# A nanobody against a Micrococcaceae glutaredoxin

The surface this nanobody covers on our target, a glutaredoxin family protein from Micrococcaceae, is a strand and an adjoining loop, flanked by helices. It mixes exposed hydrophobic side chains with charges of both signs. All structures and effects here come from a structure prediction model, and real binding may differ.

The target sequence: MSDHVHVEVLTKPGCHLCAEALATTEAACAEFGLSYTETNIENDAALLTQFAEEIPVLRINGTVRDFWKFDPARLRRLLAEATGPSAGR

The starting nanobody: QVQLVESGGGLVQAGGSLRLSCAASGFTEPILKMAWYRQAPGKEREWVAAISWIGDETKYADSVKGRFTISRDNAKNTVYLQMNSLKPEDTAVYYCYVRSSLAYWGQGTQVTVSA

In silico complex, binder last:
């Protein structure tokens, strides 16, 4: 059984790059049979303080992996690593 | 073990220039981006400029665009902020920020711009 993979995109209202980042994440996650969550940082003061100038932010299993513009090839590589034989390392 | 060493702050007259440097060491995970923030007395910390470590992207706050330039030296894990046409409103403590899997903050360097 492969490890559970949690993909999350941090966003906020008015974020010009967020639509493209979400679309890229949706497509890549679909290729791997994964879902993802979108988290609006405006609803969490700690997240807003920490990430306001970095959004959109990609987290995989809680670890920040990308920001601003998500490269589809890099994202697929990251998901392959998270779901592959060396996952959990 | 992670260290951020900031330098280049000081006192300068309005219209002058300063160059800030921040050298990062001790990272075991990849650096994704570096940035500069600043905080004036009695105000909230605000973002100034950021540079991707893994791509070619830079971003600037509107208040500094055209006057400040962020640049990097990946071999030395060092980020620079060239500050030109300085104004009294730029007076603040400037903080180096590094995004890896975690976020790291420098101790800050004072920039004071006199009229």
């Amino acid at each position: 059984m492969s490890d559970h993979v949690h993909v999350e995109v941090l966003t906020k209202p008015g974020c010009h790059l967020c639509a493209e980042a979400l679309a890229t994440t949706e497509a890549a996650c679909a290729e791997f049979g994964l879902s993802y969550t979108e988290t609006n940082i405006e609803n969490d003061a700690a997240l807003l303080t920490q990430f306001a100038e970095e959004i959109p932010v990609l987290r995989i299993n809680g670890t920040v992996r990308d920001f601003w513009k998500f490269d589809p090839a890099r994202l697929r590589r990251l998901l392959a690593e998270a779901t592959g034989p060396s996952a959990g390392r | 073990q992670v260290q951020l060493v900031e330098s280049g702050g000081g006192l300068v007259q309005a219209g002058g220039s300063l160059r800030l440097s921040c050298a990062a060491s001790g990272f075991t995970e990849p650096i994704l981006k570096m940035a500069w923030y600043r905080q004036a007395p009695g105000k909230e910390r605000e973002w100034v400029a950021a540079i991707s470590w893994i791509g070619d992207e830079t971003k600037y706050a509107d208040s500094v665009k055209g006057r400040f330039t962020i640049s990097r030296d990946n071999a030395k894990n060092t980020v620079y902020l060239q500050m030109n046409s300085l104004k009294p409103e730029d007076t603040a403590v400037y903080y180096c920020y590094v995004r890896s899997s975690l976020a790291y903050w420098g101790q800050g360097t004072q920039v004071t711009v006199s009229a």

Numbering is sequential along each chain, without antibody conventions. The target's Val64, Arg65, Phe67 and Trp68 run across the site, with Glu54 to one side and Lys69 and Arg74 to the other. Mutations are always in the nanobody, and each candidate is compared with the parent sequence, the best design so far.

## CDR3 and the target's strand

We begin with aspartate in place of Ser100, which grazes the target's Val64. Predicted affinity decreases, and the parent stays. The model cannot place this candidate reliably, so contacts offer no explanation.

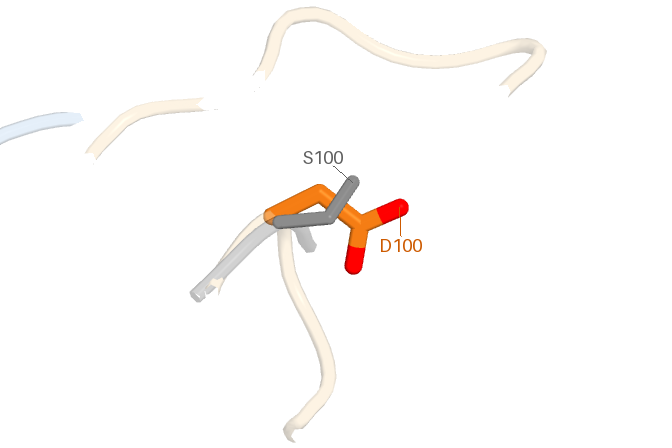
Aspartate replaces Ser100, with no target residue near enough to draw; close-ups show old side chains in gray, new ones in orange and target residues in blue. These views use one predicted model apiece and draw its polar contacts as dashes; a bond that most other predictions lack is treated as absent in the text.

Next comes proline in place of Arg99, which forms a salt bridge with the target's Glu54 and lies against its Val64. Predicted affinity holds about level, and we keep arginine. Proline meets the target's Glu54 and Phe67, while binder Tyr37 takes over from Tyr97 in hydrogen bonding to that glutamate, perhaps offsetting the lost bridge.

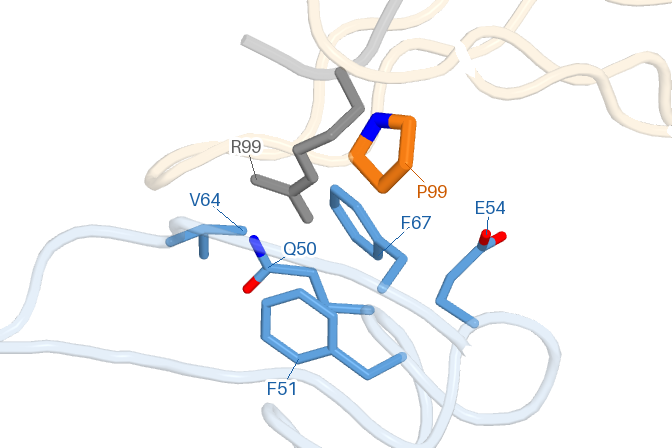
Proline replaces Arg99, near the target's Glu54, Val64 and Phe67.

Now take histidine in place of Lys33, glutamate in place of Gly55 and asparagine in place of Ser101. The lysine bridges to the target's Glu54 and touches Phe67 and Trp68; the glycine has no steady partner, and the serine brushes Thr63 and Val64. Predicted affinity increases sharply, giving us a new parent. His33 hydrogen bonds to the target's Glu54 and rests against Phe67, a pairing that plausibly suits a polar ring. Glu55 approaches Lys69 and Asp71, and Asn101 bonds to Val64's backbone. We cannot divide the credit.

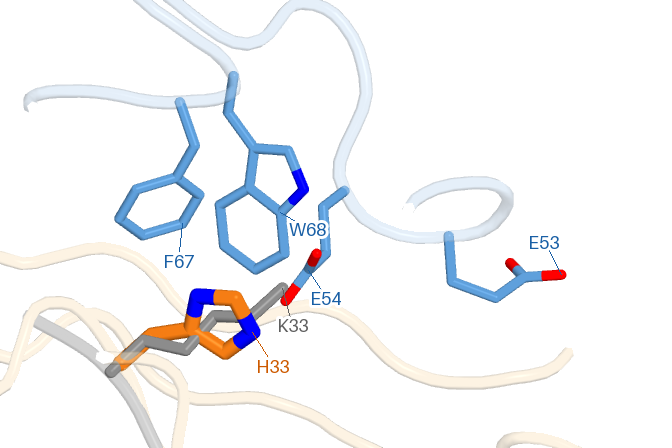
Histidine replaces Lys33, beside the target's Glu54, Phe67 and Trp68.

What about serine back in place of Asn101, which touches the target's Thr63 and bonds to Val64's backbone? Predicted affinity increases, and this becomes the parent. Serine makes only glancing contact, but binder Glu55 now forms a salt bridge with the target's Arg74. Apparently the backbone bond is dispensable.

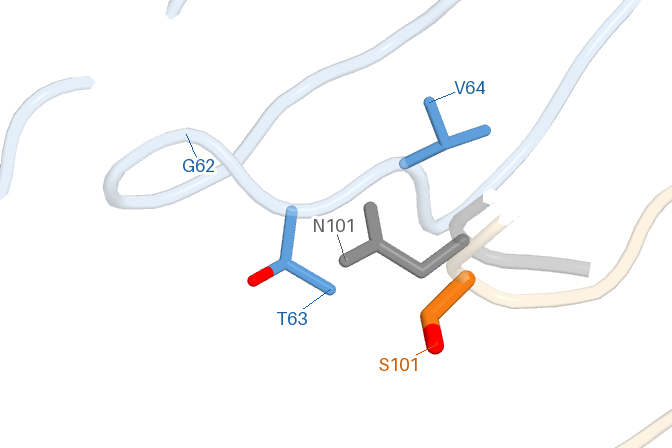
Serine replaces Asn101, near the target's Thr63 and Val64.

## CDR1, CDR3 and their neighbours

This candidate has serine in place of Glu29, lysine in place of His33 and glycine in place of Glu57. The glutamates bridge to the target's Arg65 and Lys69, respectively, while the histidine bonds to its Glu54. We see a large decrease in predicted affinity and keep the parent. Lysine regains its old bridge, but both glutamate bridges vanish, as does binder Glu55's link to Arg74. Those losses may add up.

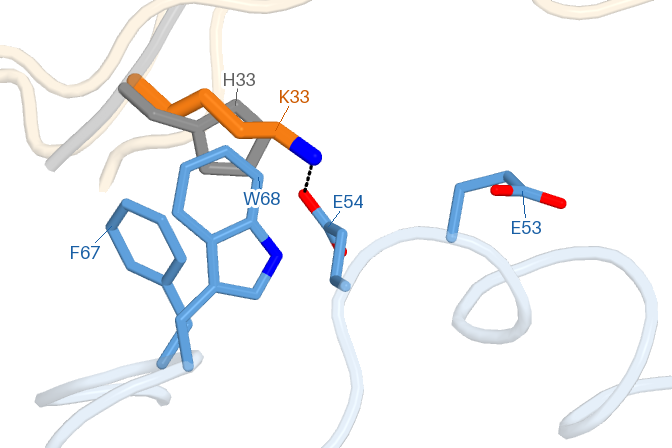
Lysine replaces His33, beside the target's Glu54, Phe67 and Trp68.

Consider phenylalanine in place of Glu29, serine in place of Leu32, asparagine in place of Ser100 and leucine in place of Ser101. Glu29 pairs with the target's Arg65, Leu32 covers Val64, Arg65 and Phe67, and both serines skim the strand. Predicted affinity decreases steeply, so none is kept. The binder shifts, and only Leu101 of the new residues touches the target, faintly. Losing Leu32's hydrophobic cover is one likely contributor.

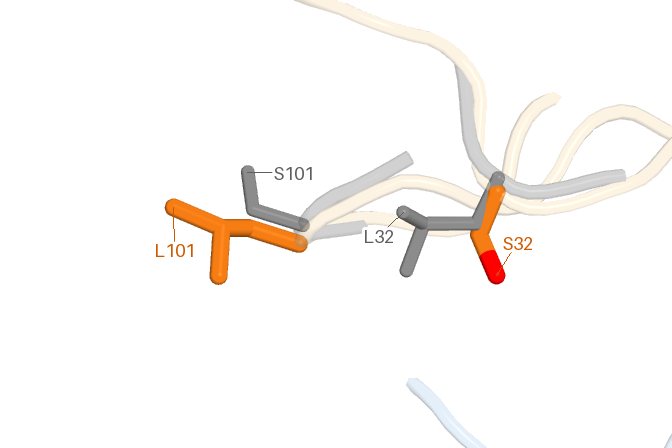
Serine replaces Leu32 and leucine replaces Ser101, with the old binder laid onto the new pose and no target residue near enough to draw.

Here we put lysine in place of Ala103, which has no steady contact. Again the parent stands, with a large decrease in predicted affinity. Lysine bridges to the target's Glu53 and bonds to the backbone of Thr49 and Gln50, but the binder moves and Leu32 leaves Val64 and Phe67. The polar gains seem to cost more valuable packing.

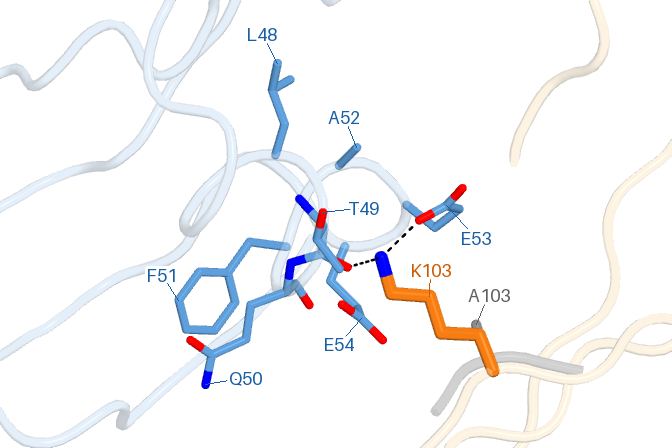
Lysine replaces Ala103, near the target's Thr49, Gln50 and Glu53, with the old binder laid onto the new pose.

## CDR2 and the aromatic patch

Turn to leucine in place of Glu57, which lies against the target's Trp68 and bridges to Lys69. Predicted affinity decreases, so glutamate stays. Leucine touches both residues but cannot pair with a charge, and binder Glu55 loses Arg74 too. Charge probably matters at this rim.

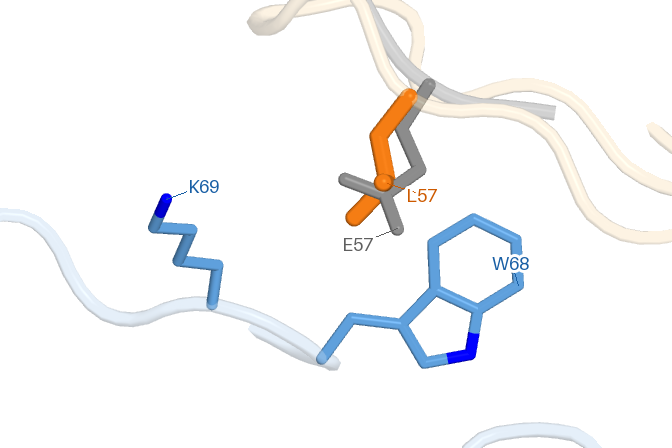
Leucine replaces Glu57, beside the target's Trp68 and Lys69.

The next candidate carries isoleucine in place of Leu32, tyrosine in place of Ala50, valine in place of Ile51 and asparagine in place of Arg99. Leu32 covers the strand, Ala50 and Ile51 touch the target's Trp68, the latter lightly, and Arg99 bridges to its Glu54. A large decrease in predicted affinity leaves the parent unchanged. No dependable complex emerges, so we cannot single out a cause.

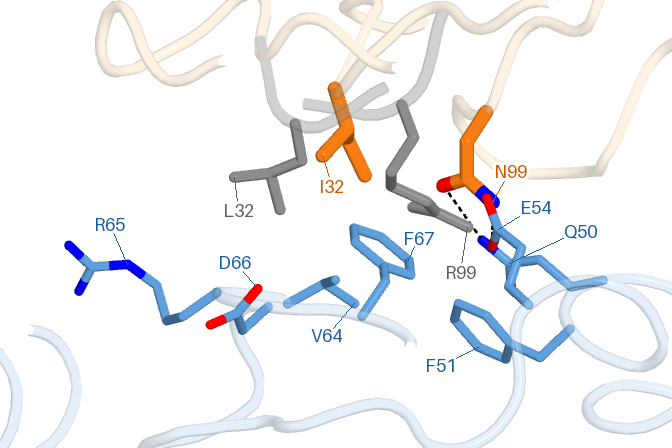
Asparagine replaces Arg99 and isoleucine replaces Leu32, near the target's Glu54, Val64 and Phe67.

Then we have lysine in place of Leu32, methionine in place of Ile54 and histidine in place of Arg99. Binder Ile54 touches the target's Phe67 and Arg74; the other two meet Val64, among other partners. Predicted affinity decreases greatly, and we discard the set. The docking is uncertain, though lysine seems ill suited to a hydrophobic patch beside the target's Arg65.

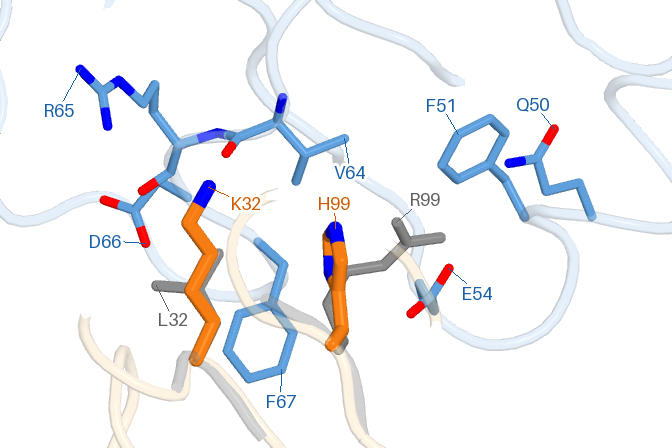
Histidine replaces Arg99 and lysine replaces Leu32, near the target's Glu54, Val64 and Arg65, with the candidate laid onto the parent's pose.

Now come threonine in place of Ile54, leucine in place of Glu57, threonine in place of Ser101 and glutamate in place of Leu102. The first two old residues engage the target's Phe67 and Arg74, and Trp68 and Lys69, respectively; Ser101 skims the strand, and Leu102 has no steady partner. Predicted affinity decreases, and the parent remains. Thr101 meets the target's Thr63, but Thr54 loses contact and the bridges to Lys69 and Arg74 disappear. Leu57 alone could account for a decrease.

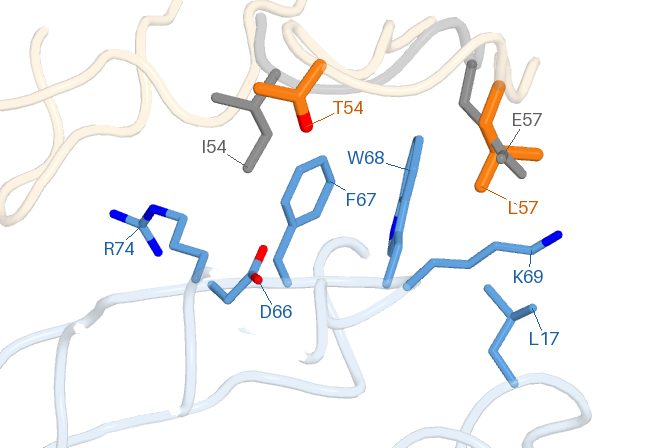
Leucine replaces Glu57 and threonine replaces Ile54, near the target's Phe67, Trp68, Lys69 and Arg74.

Take glutamate in place of Leu32, glutamine in place of His33 and isoleucine in place of Ser52. All three old residues touch the target's Phe67, and Ser52 also meets Trp68. The predicted decrease in affinity is large, so we keep the parent. Glutamine preserves the hydrogen bond to the target's Glu54, but the binder shifts, Glu32 finds no partner and Ile52 only grazes Phe67. Disrupted packing around that ring may be responsible.

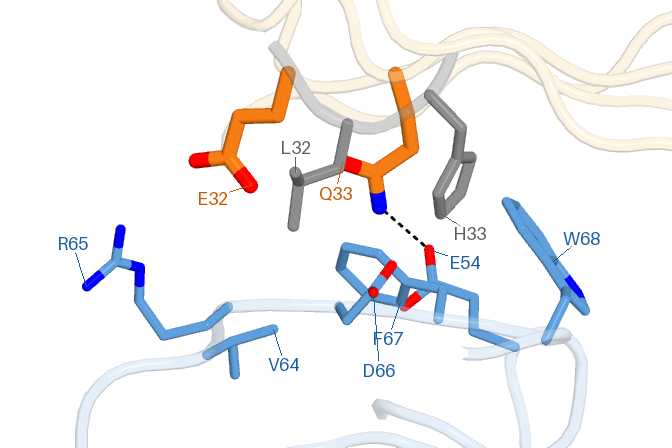
Glutamine replaces His33 and glutamate replaces Leu32, near the target's Glu54, Val64 and Phe67.

Another candidate brings tryptophan in place of Glu55, phenylalanine in place of Lys59, glutamate in place of Ser100 and isoleucine in place of Ser101. Glu55 bridges to the target's Arg74, Lys59 rests on Trp68, and the serines brush the strand. Predicted affinity decreases markedly, and none survives. The model settles on no trustworthy arrangement, as with the earlier acid at binder position 100.

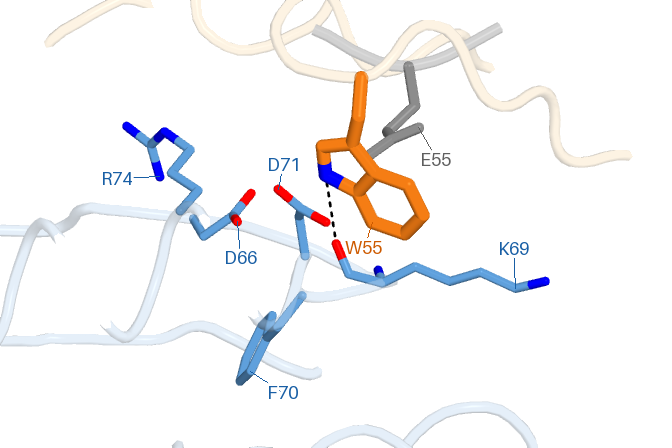
Tryptophan replaces Glu55, near the target's Lys69, Asp71 and Arg74.

What happens with serine in place of Trp53, which has no steady target contact? There is a large decrease in predicted affinity, so tryptophan stays. Serine makes no contact either, yet binder Glu55 loses Arg74. Perhaps the tryptophan supports the shape of CDR2.

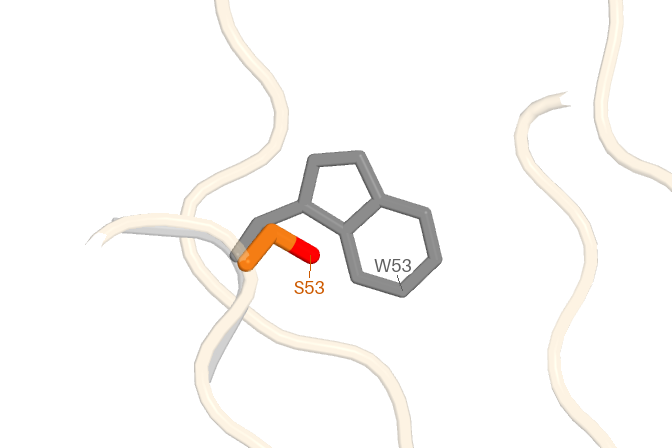
Serine replaces Trp53, with no target residue near enough to draw.

Next door, we put threonine in place of Ser52, which sits against the target's Phe67 and Trp68. Predicted affinity decreases sharply, and serine is retained. Threonine touches both rings, but binder Ile54 loses Phe67. Even an extra methyl group may crowd this spot.

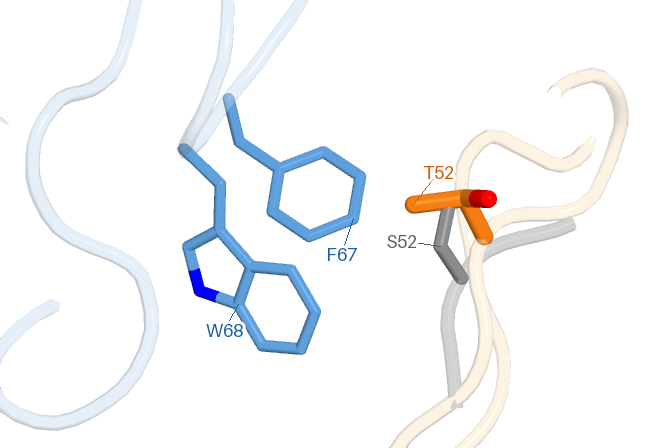
Threonine replaces Ser52, beside the target's Phe67 and Trp68.

## Around the target's Glu54

We try arginine in place of His33, which bonds to the target's Glu54 and leans on Phe67. The parent holds, as predicted affinity decreases heavily. The binder's placement becomes unreliable; possibly a long cation fits here less well than a compact ring.

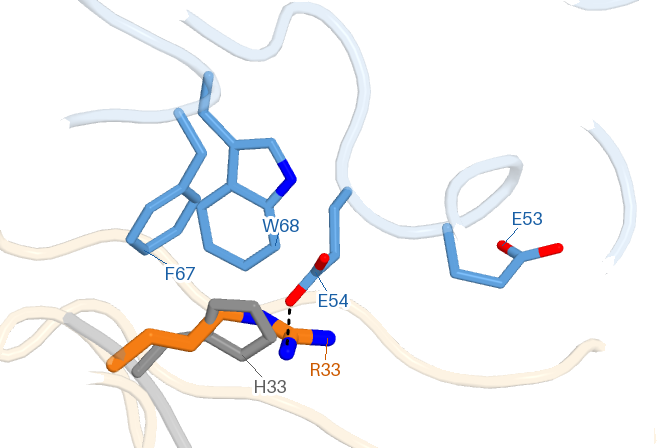
Arginine replaces His33, near the target's Glu54, Phe67 and Trp68.

Now combine alanine in place of Ile51, leucine in place of Ile54, leucine in place of Tyr97 and lysine in place of Ala103. Ile51 grazes the target's Trp68, Ile54 meets Phe67 and Arg74, Tyr97 hydrogen bonds to the target's Glu54, and Ala103 has no steady partner. Predicted affinity increases, and all four enter the parent. Leu54 keeps its predecessor's contacts, while Ala51 and Leu97 have none. Lys103 bonds to the backbone of the target's Gln50, this time without displacing Leu32. Its companions may accommodate it, but no mutation can be credited alone.

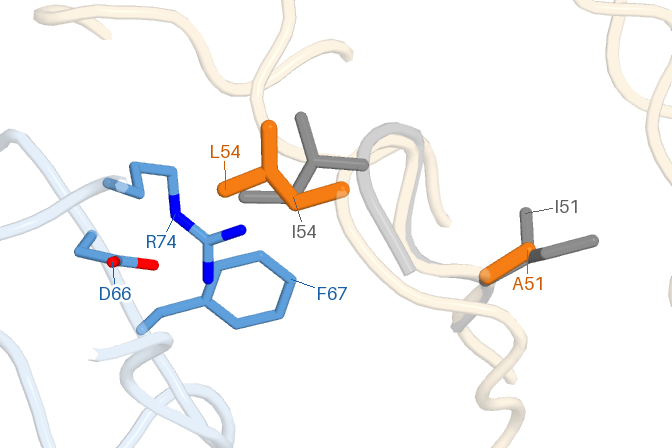
Leucine replaces Ile54 and alanine replaces Ile51, near the target's Asp66, Phe67 and Arg74.

Then there is lysine in place of Arg99, which still bridges to the target's Glu54 and touches Val64. Predicted affinity decreases substantially, so arginine stays. No credible complex forms in the model. Since proline is tolerated in the starting design, charge alone seems not to govern this position; shape and surroundings probably matter.

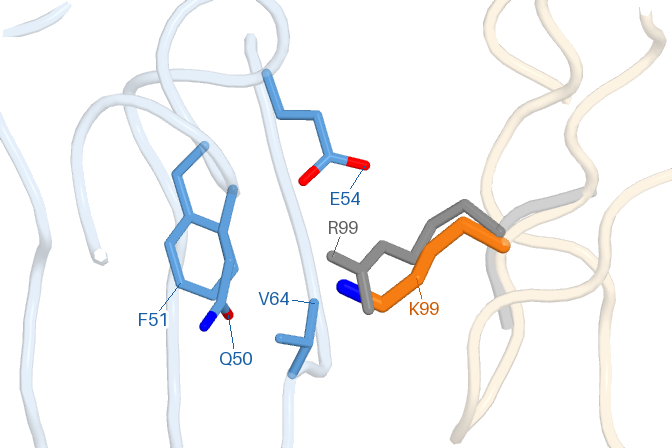
Lysine replaces Arg99, near the target's Glu54 and Val64, with the candidate laid onto the parent's pose.

## What this surface asks for

The best design carries His33, Ala51, Leu54, Glu55, Leu97 and Lys103. Its interface is confidently modelled, and its predicted affinity is far above the start.

Its sequence: QVQLVESGGGLVQAGGSLRLSCAASGFTEPILHMAWYRQAPGKEREWVAAASWLEDETKYADSVKGRFTISRDNAKNTVYLQMNSLKPEDTAVYYCLVRSSLKYWGQGTQVTVSA

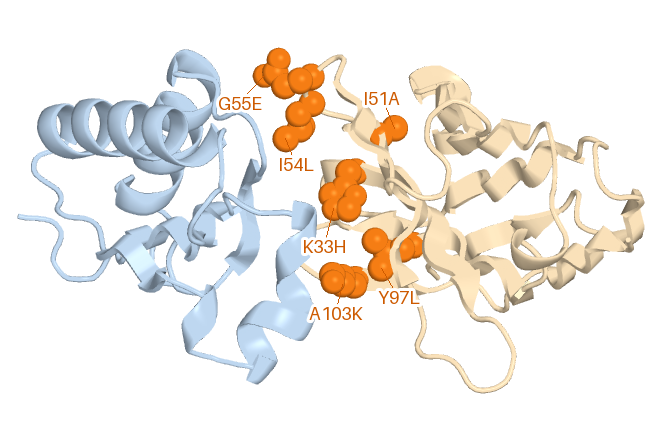
The final complex, with the target pale blue, the binder pale orange and side chains that differ from the start as orange spheres.

The predictions favor hydrophobic cover for the target's Val64 and Phe67, supplied by binder Leu32 and Leu54, with a small Ser52 against Phe67 and Trp68. They favor His33 and Arg99 as partners for the target's Glu54, and acidic binder residues at 55 and 57 facing Arg74 and Lys69. Binder Trp53 is worth keeping despite its lack of contact.

They argue against extra bulk at binder position 52, arginine at 33, lysine at 99, an acid at 100 and, less directly, polar residues at 32. Above all, they disfavor new polar contacts that pull the nanobody off the hydrophobic center of the site.